How does a small helical protein hold on to a surface where greasy side chains lie between charges of opposite sign? That was the problem posed by our target, an IclR-ED domain-containing protein from Actinomycetes. Its largely helical site offered leucine, valine and alanine, along with both acids and arginines. Every structure and outcome here was predicted by computer, and none was tested at the bench.

The target's sequence was: MASLAPRGLGLRELAMPTMEDLYEVTHENVQLAVRQGLELVFVERIAGHYAVPVLTRVGGRFALHATGVGLVLLAHAPADVQEQVLAAPLTAYTEKTVTDPRRLRAVLAGVRRDGYAVSDRQVTMDAFSVAAPIHGPDGAVVAAVSLVVSYDRANVVSLAPLVRAAGRTISRALAPAVSSRSPTDAP

The binder started as: MKKKKKRRRRKRRKLRRAFRFIARELILDYEDGDPKEFVYTVLSFLRDEEEKLLFLEIFKEELKKYKKKKKKKKKKKKKKKKKKKK

Computed backbone of the complex, before any changes:
């Protein structure tokens, strides 16, 4: 059973090469986050030189319902976590933030179906993000990785494949050295 | 002038590594899909024509490697089946 506790090489260390490669291609913000309780915690980020400013910093905590990484983590969280978040007031960071629990449920279902989440100006009006899950060795979602771009460059069709590729690569790095996998199967 | 050339070579090596990563993952993810869509995705992030040409070169290289590896794997499976039958 894989734990997020240190085992010589942690999530950050195993994810960093992939995050660096994603940054090198895109020059956009790359973020890595995990869930702790009802919040997300940013584990690592690479800030793009000309990329949109982001409010986050490593070790910072944030709500699960408004960021791309948060939506991924929430969509795959245990049912009791999802219900606690949905039952609590949902902070509106912008006019685009999803604050209706029914709409949020539909968003989360979409995230599970599509394999990525979109935060369209839901934290600040100048930022757009796409995030994808990272699976641990047992197949559970243990983290999320994202690209955060200026809204001017928002294009889910171009961003989602890249961030999903990063998620898969980090997932493989977390697995022991075995892998015969179906293309459609994310263990 | 020498410092700029050295910095440019280091940047190009980093970029080649990242392009190989992206190309490999896209090829694996969409092996029966439309490769144009994958290529256009990456090209949309690139800022100059030299980088676009470099990515296209690397994508072709990685696709060729993937096809060769797949062919080798098929041969090994065929040989293994033949051995088990006898």
């Amino acid at each position: 059973m894989a734990s997020l506790a240190p085992r010589g090489l942690g999530l950050r260390e195993l994810a960093m090469p992939t995050m660096e490669d994603l940054y090198e291609v895109t020059h956009e913000n790359v973020q890595l986050a995990v869930r702790q309780g009802l919040e997300l915690v940013f584990v690592e980020r690479i800030a793009g030189h000309y990329a949109v400013p982001v409010l986050t910093r490593v070790g910072g905590r944030f709500a699960l319902h408004a960021t791309g990484v948060g939506l991924v983590l929430l969509a795959h969280a245990p049912a009791d976590v999802q219900e606690q978040v949905l039952a609590a007031p949902l902070t509106a960071y912008t006019e685009k933030t999803v604050t209706d629990p029914r709409r949020l449920r539909a968003v989360l279902a979409g995230v599970r179906r599509d394999g990525y989440a979109v935060s369209d100006r839901q934290v600040t009006m100048d930022a757009f993000s796409v995030a994808a899950p990272i699976h641990g060795p047992d197949g559970a979602v243990v983290a999320a990785v994202s690209l955060v771009v200026s809204y001017d460059r928002a294009n889910v069709v171009s961003l989602a494949p890249l961030v999903r590729a990063a998620g898969r690569t980090i997932s493989r790095a977390l697995a022991p050295a075995v892998s015969s996998r179906s293309p459609t199967d994310a263990p | 002038m020498k410092k700029k050339k050295k910095r440019r070579r280091r940047k190009r090596r980093k970029l080649r590594r990242a392009f190989r990563f992206i190309a490999r993952e896209l090829i694996l993810d969409y092996e029966d899909g439309d490769p144009k869509e994958f290529v256009y995705t990456v090209l949309s992030f690139l800022r100059d024509e030299e980088e676009k040409l470099l990515f296209l070169e690397i994508f072709k290289e990685e696709l060729k490697k993937y096809k060769k590896k797949k062919k080798k794997k098929k041969k090994k499976k065929k040989k293994k089946k033949k051995k088990k039958k006898k």

The binder's first helix ran from the target's acidic D21 and E24, across V25 and L162, to R168 and R172. Its second helix rested around the target's S158. Throughout, the changed residues belong to the binder, and the partners they touch belong to the target.

We began with F21W, I22L and K85N. F21 had rested on the target's T18, D21 and T169, I22 on V25 and L162, and K85 on nothing steadily. The predicted effect was stronger binding, and this design became the current lead. Tryptophan kept the old partners, reached the target's L22, A165 and A166, and hydrogen-bonded to T169. Its larger ring and NH donor probably explained the gain, since the other two positions made no new contacts, though no change was tested alone.

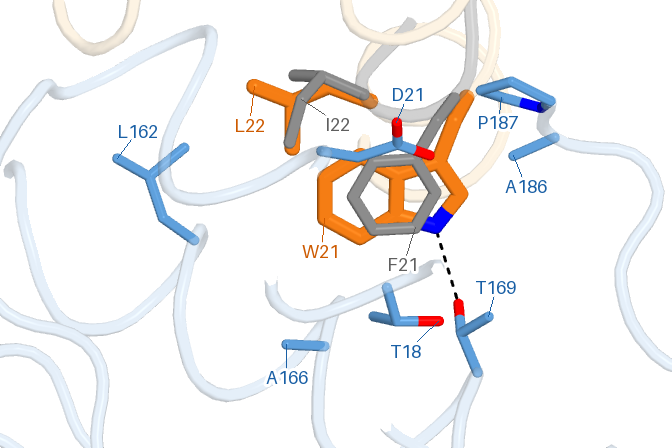
F21W and I22L near the target's T18, D21, L162, A166 and T169, with old side chains gray, new ones orange and target residues blue. These views use one predicted model apiece and draw its polar contacts as dashes; the text goes by what most predictions agree on, which may be fewer bonds.

Next came K14Q, R17L and R24Q. In the current lead, K14 lay against the target's E24, while neither arginine had a steady partner. These changes weakened predicted affinity. Q14 only grazed E24, and the other two stayed unengaged. Removing positive charge near an acidic patch may have been the cost.

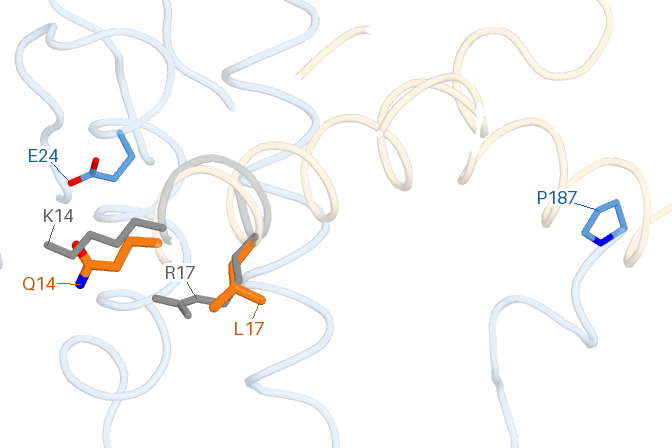
K14Q and R17L, with the target's E24 and P187.

Another design combined R17L, W21F and D29E. R17 was free, W21 filled its patch around the target's T169, and D29 formed a salt bridge with R168. The target was predicted to be bound far worse than by the current lead. E29 bridged to both R164 and R168, but phenylalanine gave up the hydrogen bond and the reach to the target's L22, A165 and A166. Binder K14 also left E24. The extra salt bridge apparently could not repay those losses.

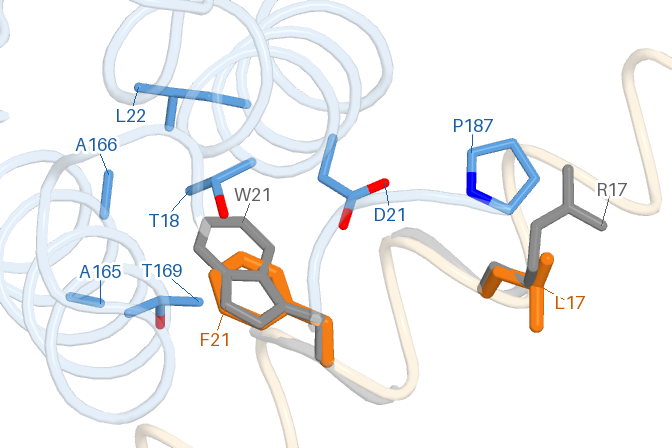
W21F and R17L, with the target's T18, D21, L22, A165, A166 and T169.

We then looked at L15Y, W21H and E25Y. L15 had brushed the target's E24, and W21 sat beside T169. E25 had touched A165, hydrogen-bonded to T169 and paired with R168 and R172. Against the current lead, this variant ranked far lower for predicted binding. No reliable placement emerged, so there were no contacts to read. Shrinking the ring while removing the acid plausibly disturbed neighboring anchors.

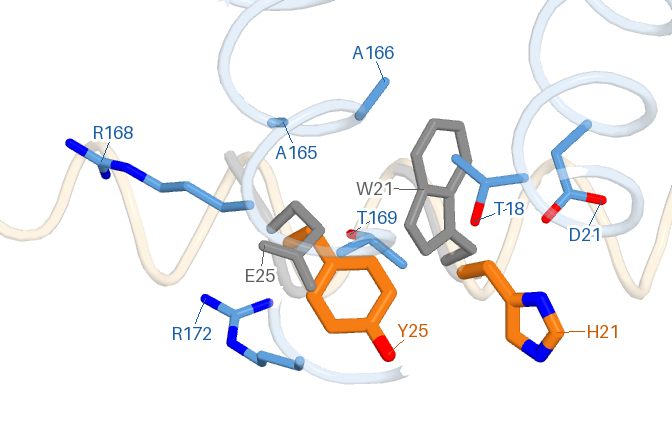
W21H and E25Y, with the target's T18, D21, A165, R168, T169 and R172.

A18V, E25H and V42N altered an alanine against the target's D21, the acid between its arginines, and a valine that skimmed V25 and L162. Computed affinity declined. H25 still hydrogen-bonded to R168 and T169 but made no salt bridges. V18 reached V25, and binder N42 and S44 found hydrogen bonds to S158, while binder W21 and L22 each lost a hydrophobic partner. Neutral hydrogen bonds seemed a poor trade for charge pairing and packing.

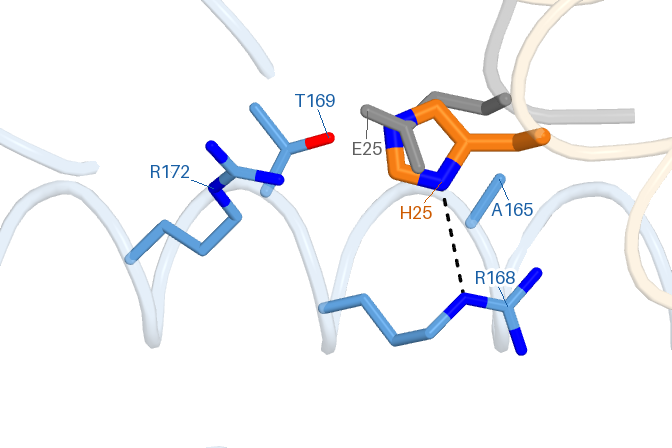
E25H, with the target's A165, R168, T169 and R172.

Then came W21I, F45P and L46M. Besides the tryptophan's broad patch, these involved F45, which lay on the target's T26 and L159, and L46, which just reached V25. Binding was expected to weaken. The binder shifted, with I21 touching only T169, P45 on S158 and M46 on V25. Isoleucine could not cover what the ring had, and proline may have strained the second helix.

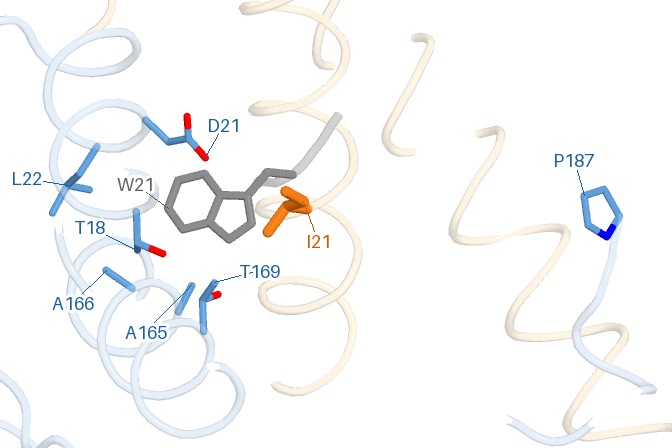
W21I, with the target's T18, D21, L22, A165, A166 and T169.

In A18R, Y30S and F45E, the outgoing residues had touched the target's D21, the edge of P161, and T26 and L159, respectively. The set lowered modelled affinity. R18 gained a salt bridge to D21, and S30 had no partner. E45 hydrogen-bonded to S158 but sat against greasy L162 and near the target's E28, probably an uncomfortable place for an acid. Binder F19 and W21 also lost some packing.

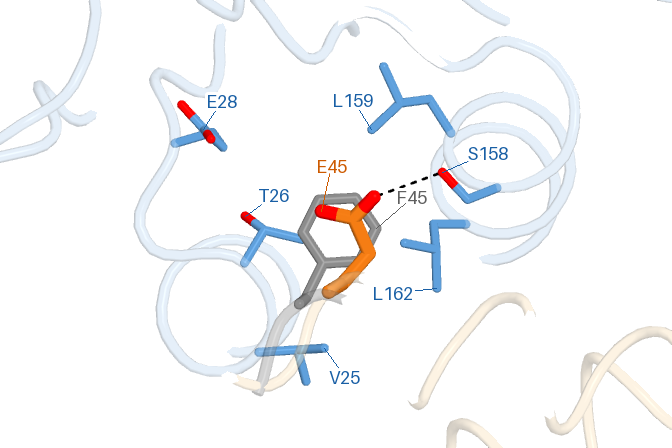
F45E, with the target's V25, T26, E28, S158, L159 and L162.

L15F, E25R and L46F replaced the leucines that brushed the target's E24 and V25, and reversed the charge facing R168 and R172. We obtained a prediction of poorer binding than the current lead's. The phenylalanines settled on the target's H27 and V25, but R25 now stood close to both arginines. Repulsion in place of attraction was the likeliest cause.

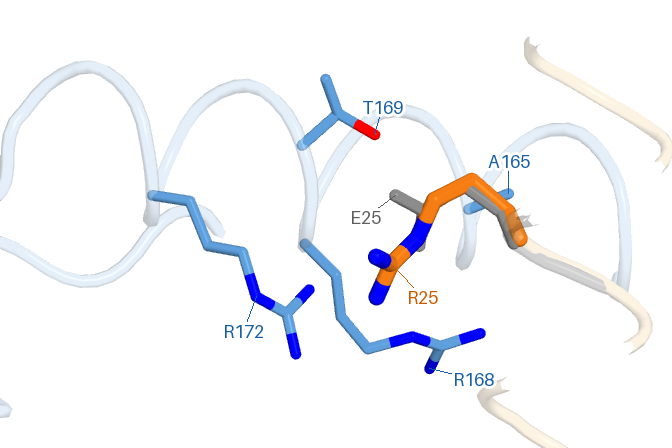
E25R, with the target's A165, R168, T169 and R172.

A18H, E25Y and D29L changed the alanine on the target's D21 and both acids paired with R168. This design ranked far below the current lead in computed binding. As in the earlier design containing E25Y, the binder had no dependable position. Leaving the target's arginines without either acid may have contributed.

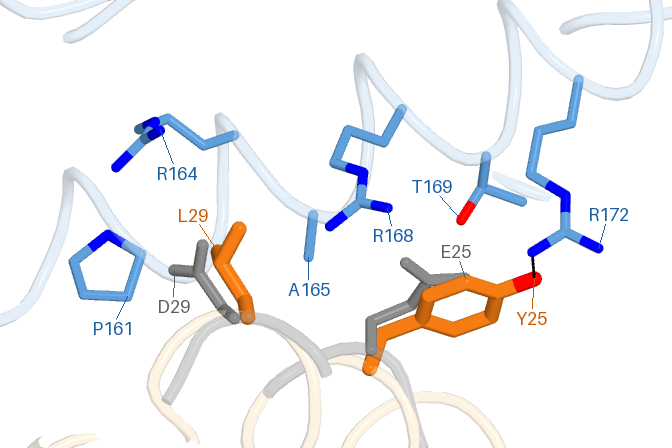
E25Y and D29L, with the target's R164, A165, R168, T169 and R172.

We turned to D29N and F45I, replacing an acid paired with the target's R168 and the ring on T26 and L159. Predicted affinity improved, and this became the current lead. N29 hydrogen-bonded to R168 and lay against it, so a charge there appeared dispensable with E25 present. I45 touched V25, T26, S158 and L162, and binder R47 gained a salt bridge to E28. The compact, branched side chain may have fitted more snugly, although the two changes were not separated.

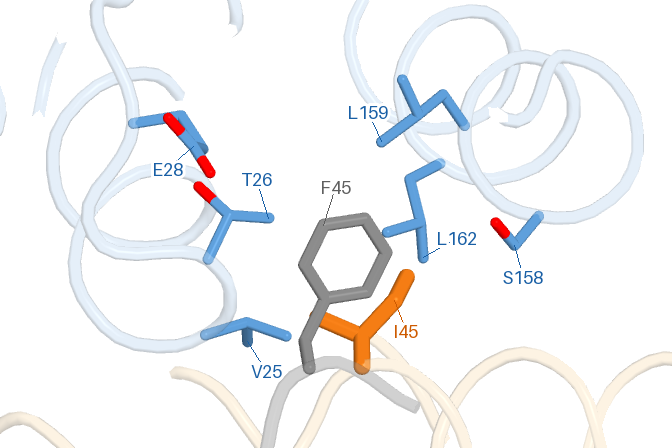
F45I, with the target's V25, T26, E28, S158, L159 and L162.

F38V, S44T and R47L followed. F38 had covered the target's P161, S44 had grazed S158, and R47 had paired with E28 while lying near R153. The computed effect was weaker binding. The binder moved, and V38 kept P161, but neither T44 nor L47 held a partner. The smaller side chain at 38 or the lost salt bridge could have been responsible.

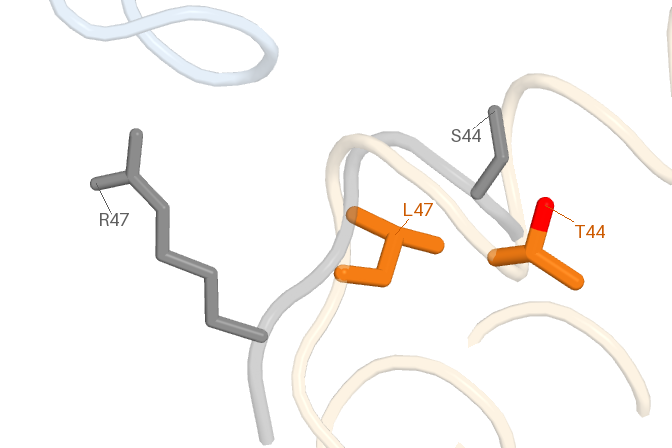
R47L and S44T, with the old binder laid onto the new pose and no target residue close enough to draw.

K69R and K71A changed third-helix lysines that had no lasting contact with the target. They left predicted affinity about as it was. The replacements made no contact either, which probably explained the indifference, and we kept the current lead.

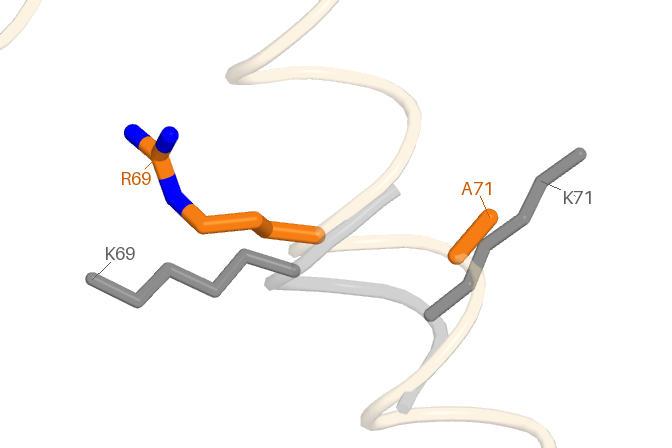
K69R and K71A, with no target residue near enough to draw.

Next were L22V, I45W and R47Q. Binder L22 had lain on the target's V25 and L162, I45 between V25, T26, S158 and L162, and R47 beside E28. The target was expected to be held less well. V22 kept its partners and W45 added L159, but Q47 lost the salt bridge and binder K14 left E24. Those losses may have outweighed the wider contact, or tryptophan may have been too bulky here.

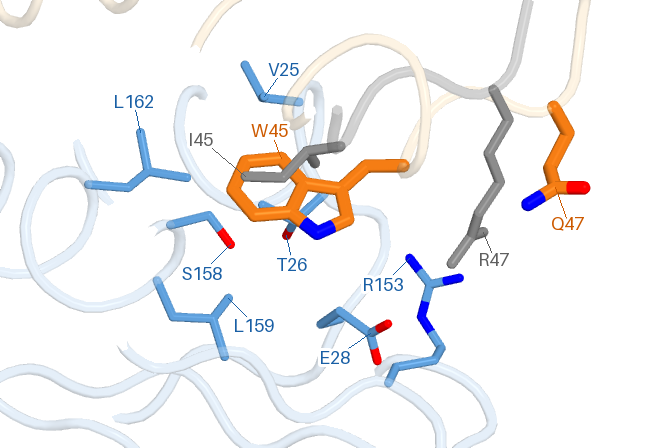
I45W and R47Q, with the target's V25, T26, E28, R153, L159 and L162.

A18L and L46T replaced the alanine against the target's D21 and the leucine at the fringe of V25. Compared with the current lead, predicted binding ranked far lower. L18 still touched D21, and T46 touched nothing steadily. Binder F19 lost V25, and W21 lost the target's T18 and L22. Extra bulk at 18 may have propped the helix away, consistent with the loosened packing in the valine and arginine designs.

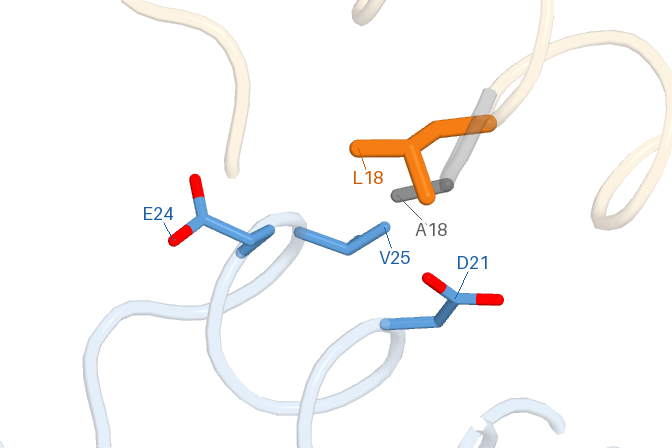
A18L, with the target's D21, E24 and V25.

P35V, E37F and T41Q all fell in the second helix, where P35 and E37 had no steady partners and T41 rested on the target's S158. Computed affinity rose, giving a new lead. V35 stayed free, but F37 and Q41 both reached V157, and Q41 kept S158. Covering that hydrophobic valine probably helped, even though binder R47 lost its salt bridge to E28.

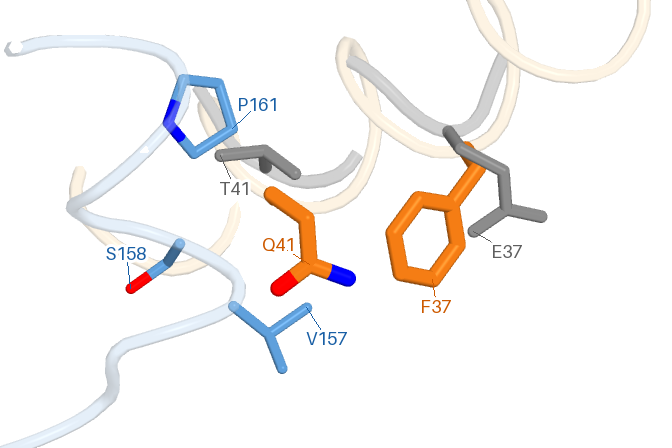
T41Q and E37F, with the target's V157, S158 and P161.

That design was the best overall, with a confidently modelled interface and far better predicted binding than the start. It carried F21W, I22L, K85N, D29N, F45I, P35V, E37F and T41Q.

Its sequence was: MKKKKKRRRRKRRKLRRAFRWLARELILNYEDGDVKFFVYQVLSILRDEEEKLLFLEIFKEELKKYKKKKKKKKKKKKKKKKKKNK

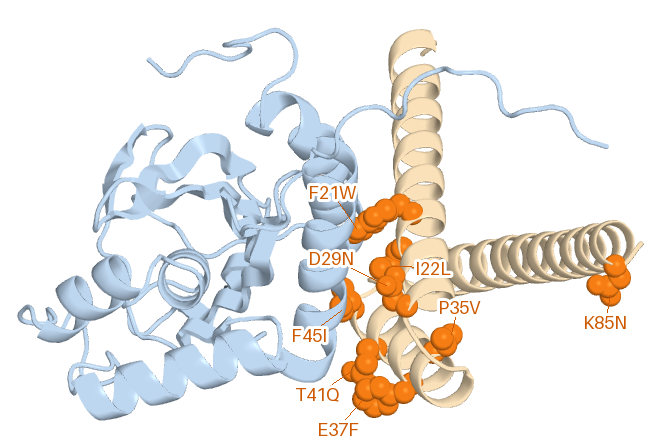
The final complex, with the target pale blue, the binder pale orange and side chains that differ from the start as orange spheres.

So what did this target want? Bearing in mind that changes always came in groups, the predictions favored tryptophan at binder position 21, spread across the target's helices and hydrogen-bonded to T169, and glutamate at 25, facing R168 and R172. They favored alanine at 18, basic residues at 14 and 17 near the acidic patch, and a neutral amide at 29. The hydrophobic middle suited F19, L22 and a compact isoleucine at 45, while the binder's F37, F38 and Q41 covered the target's V157, S158 and P161. The things to avoid were bulk at 18, a smaller side chain at 21, loss or reversal of the charge at 25, and an acid or proline at 45.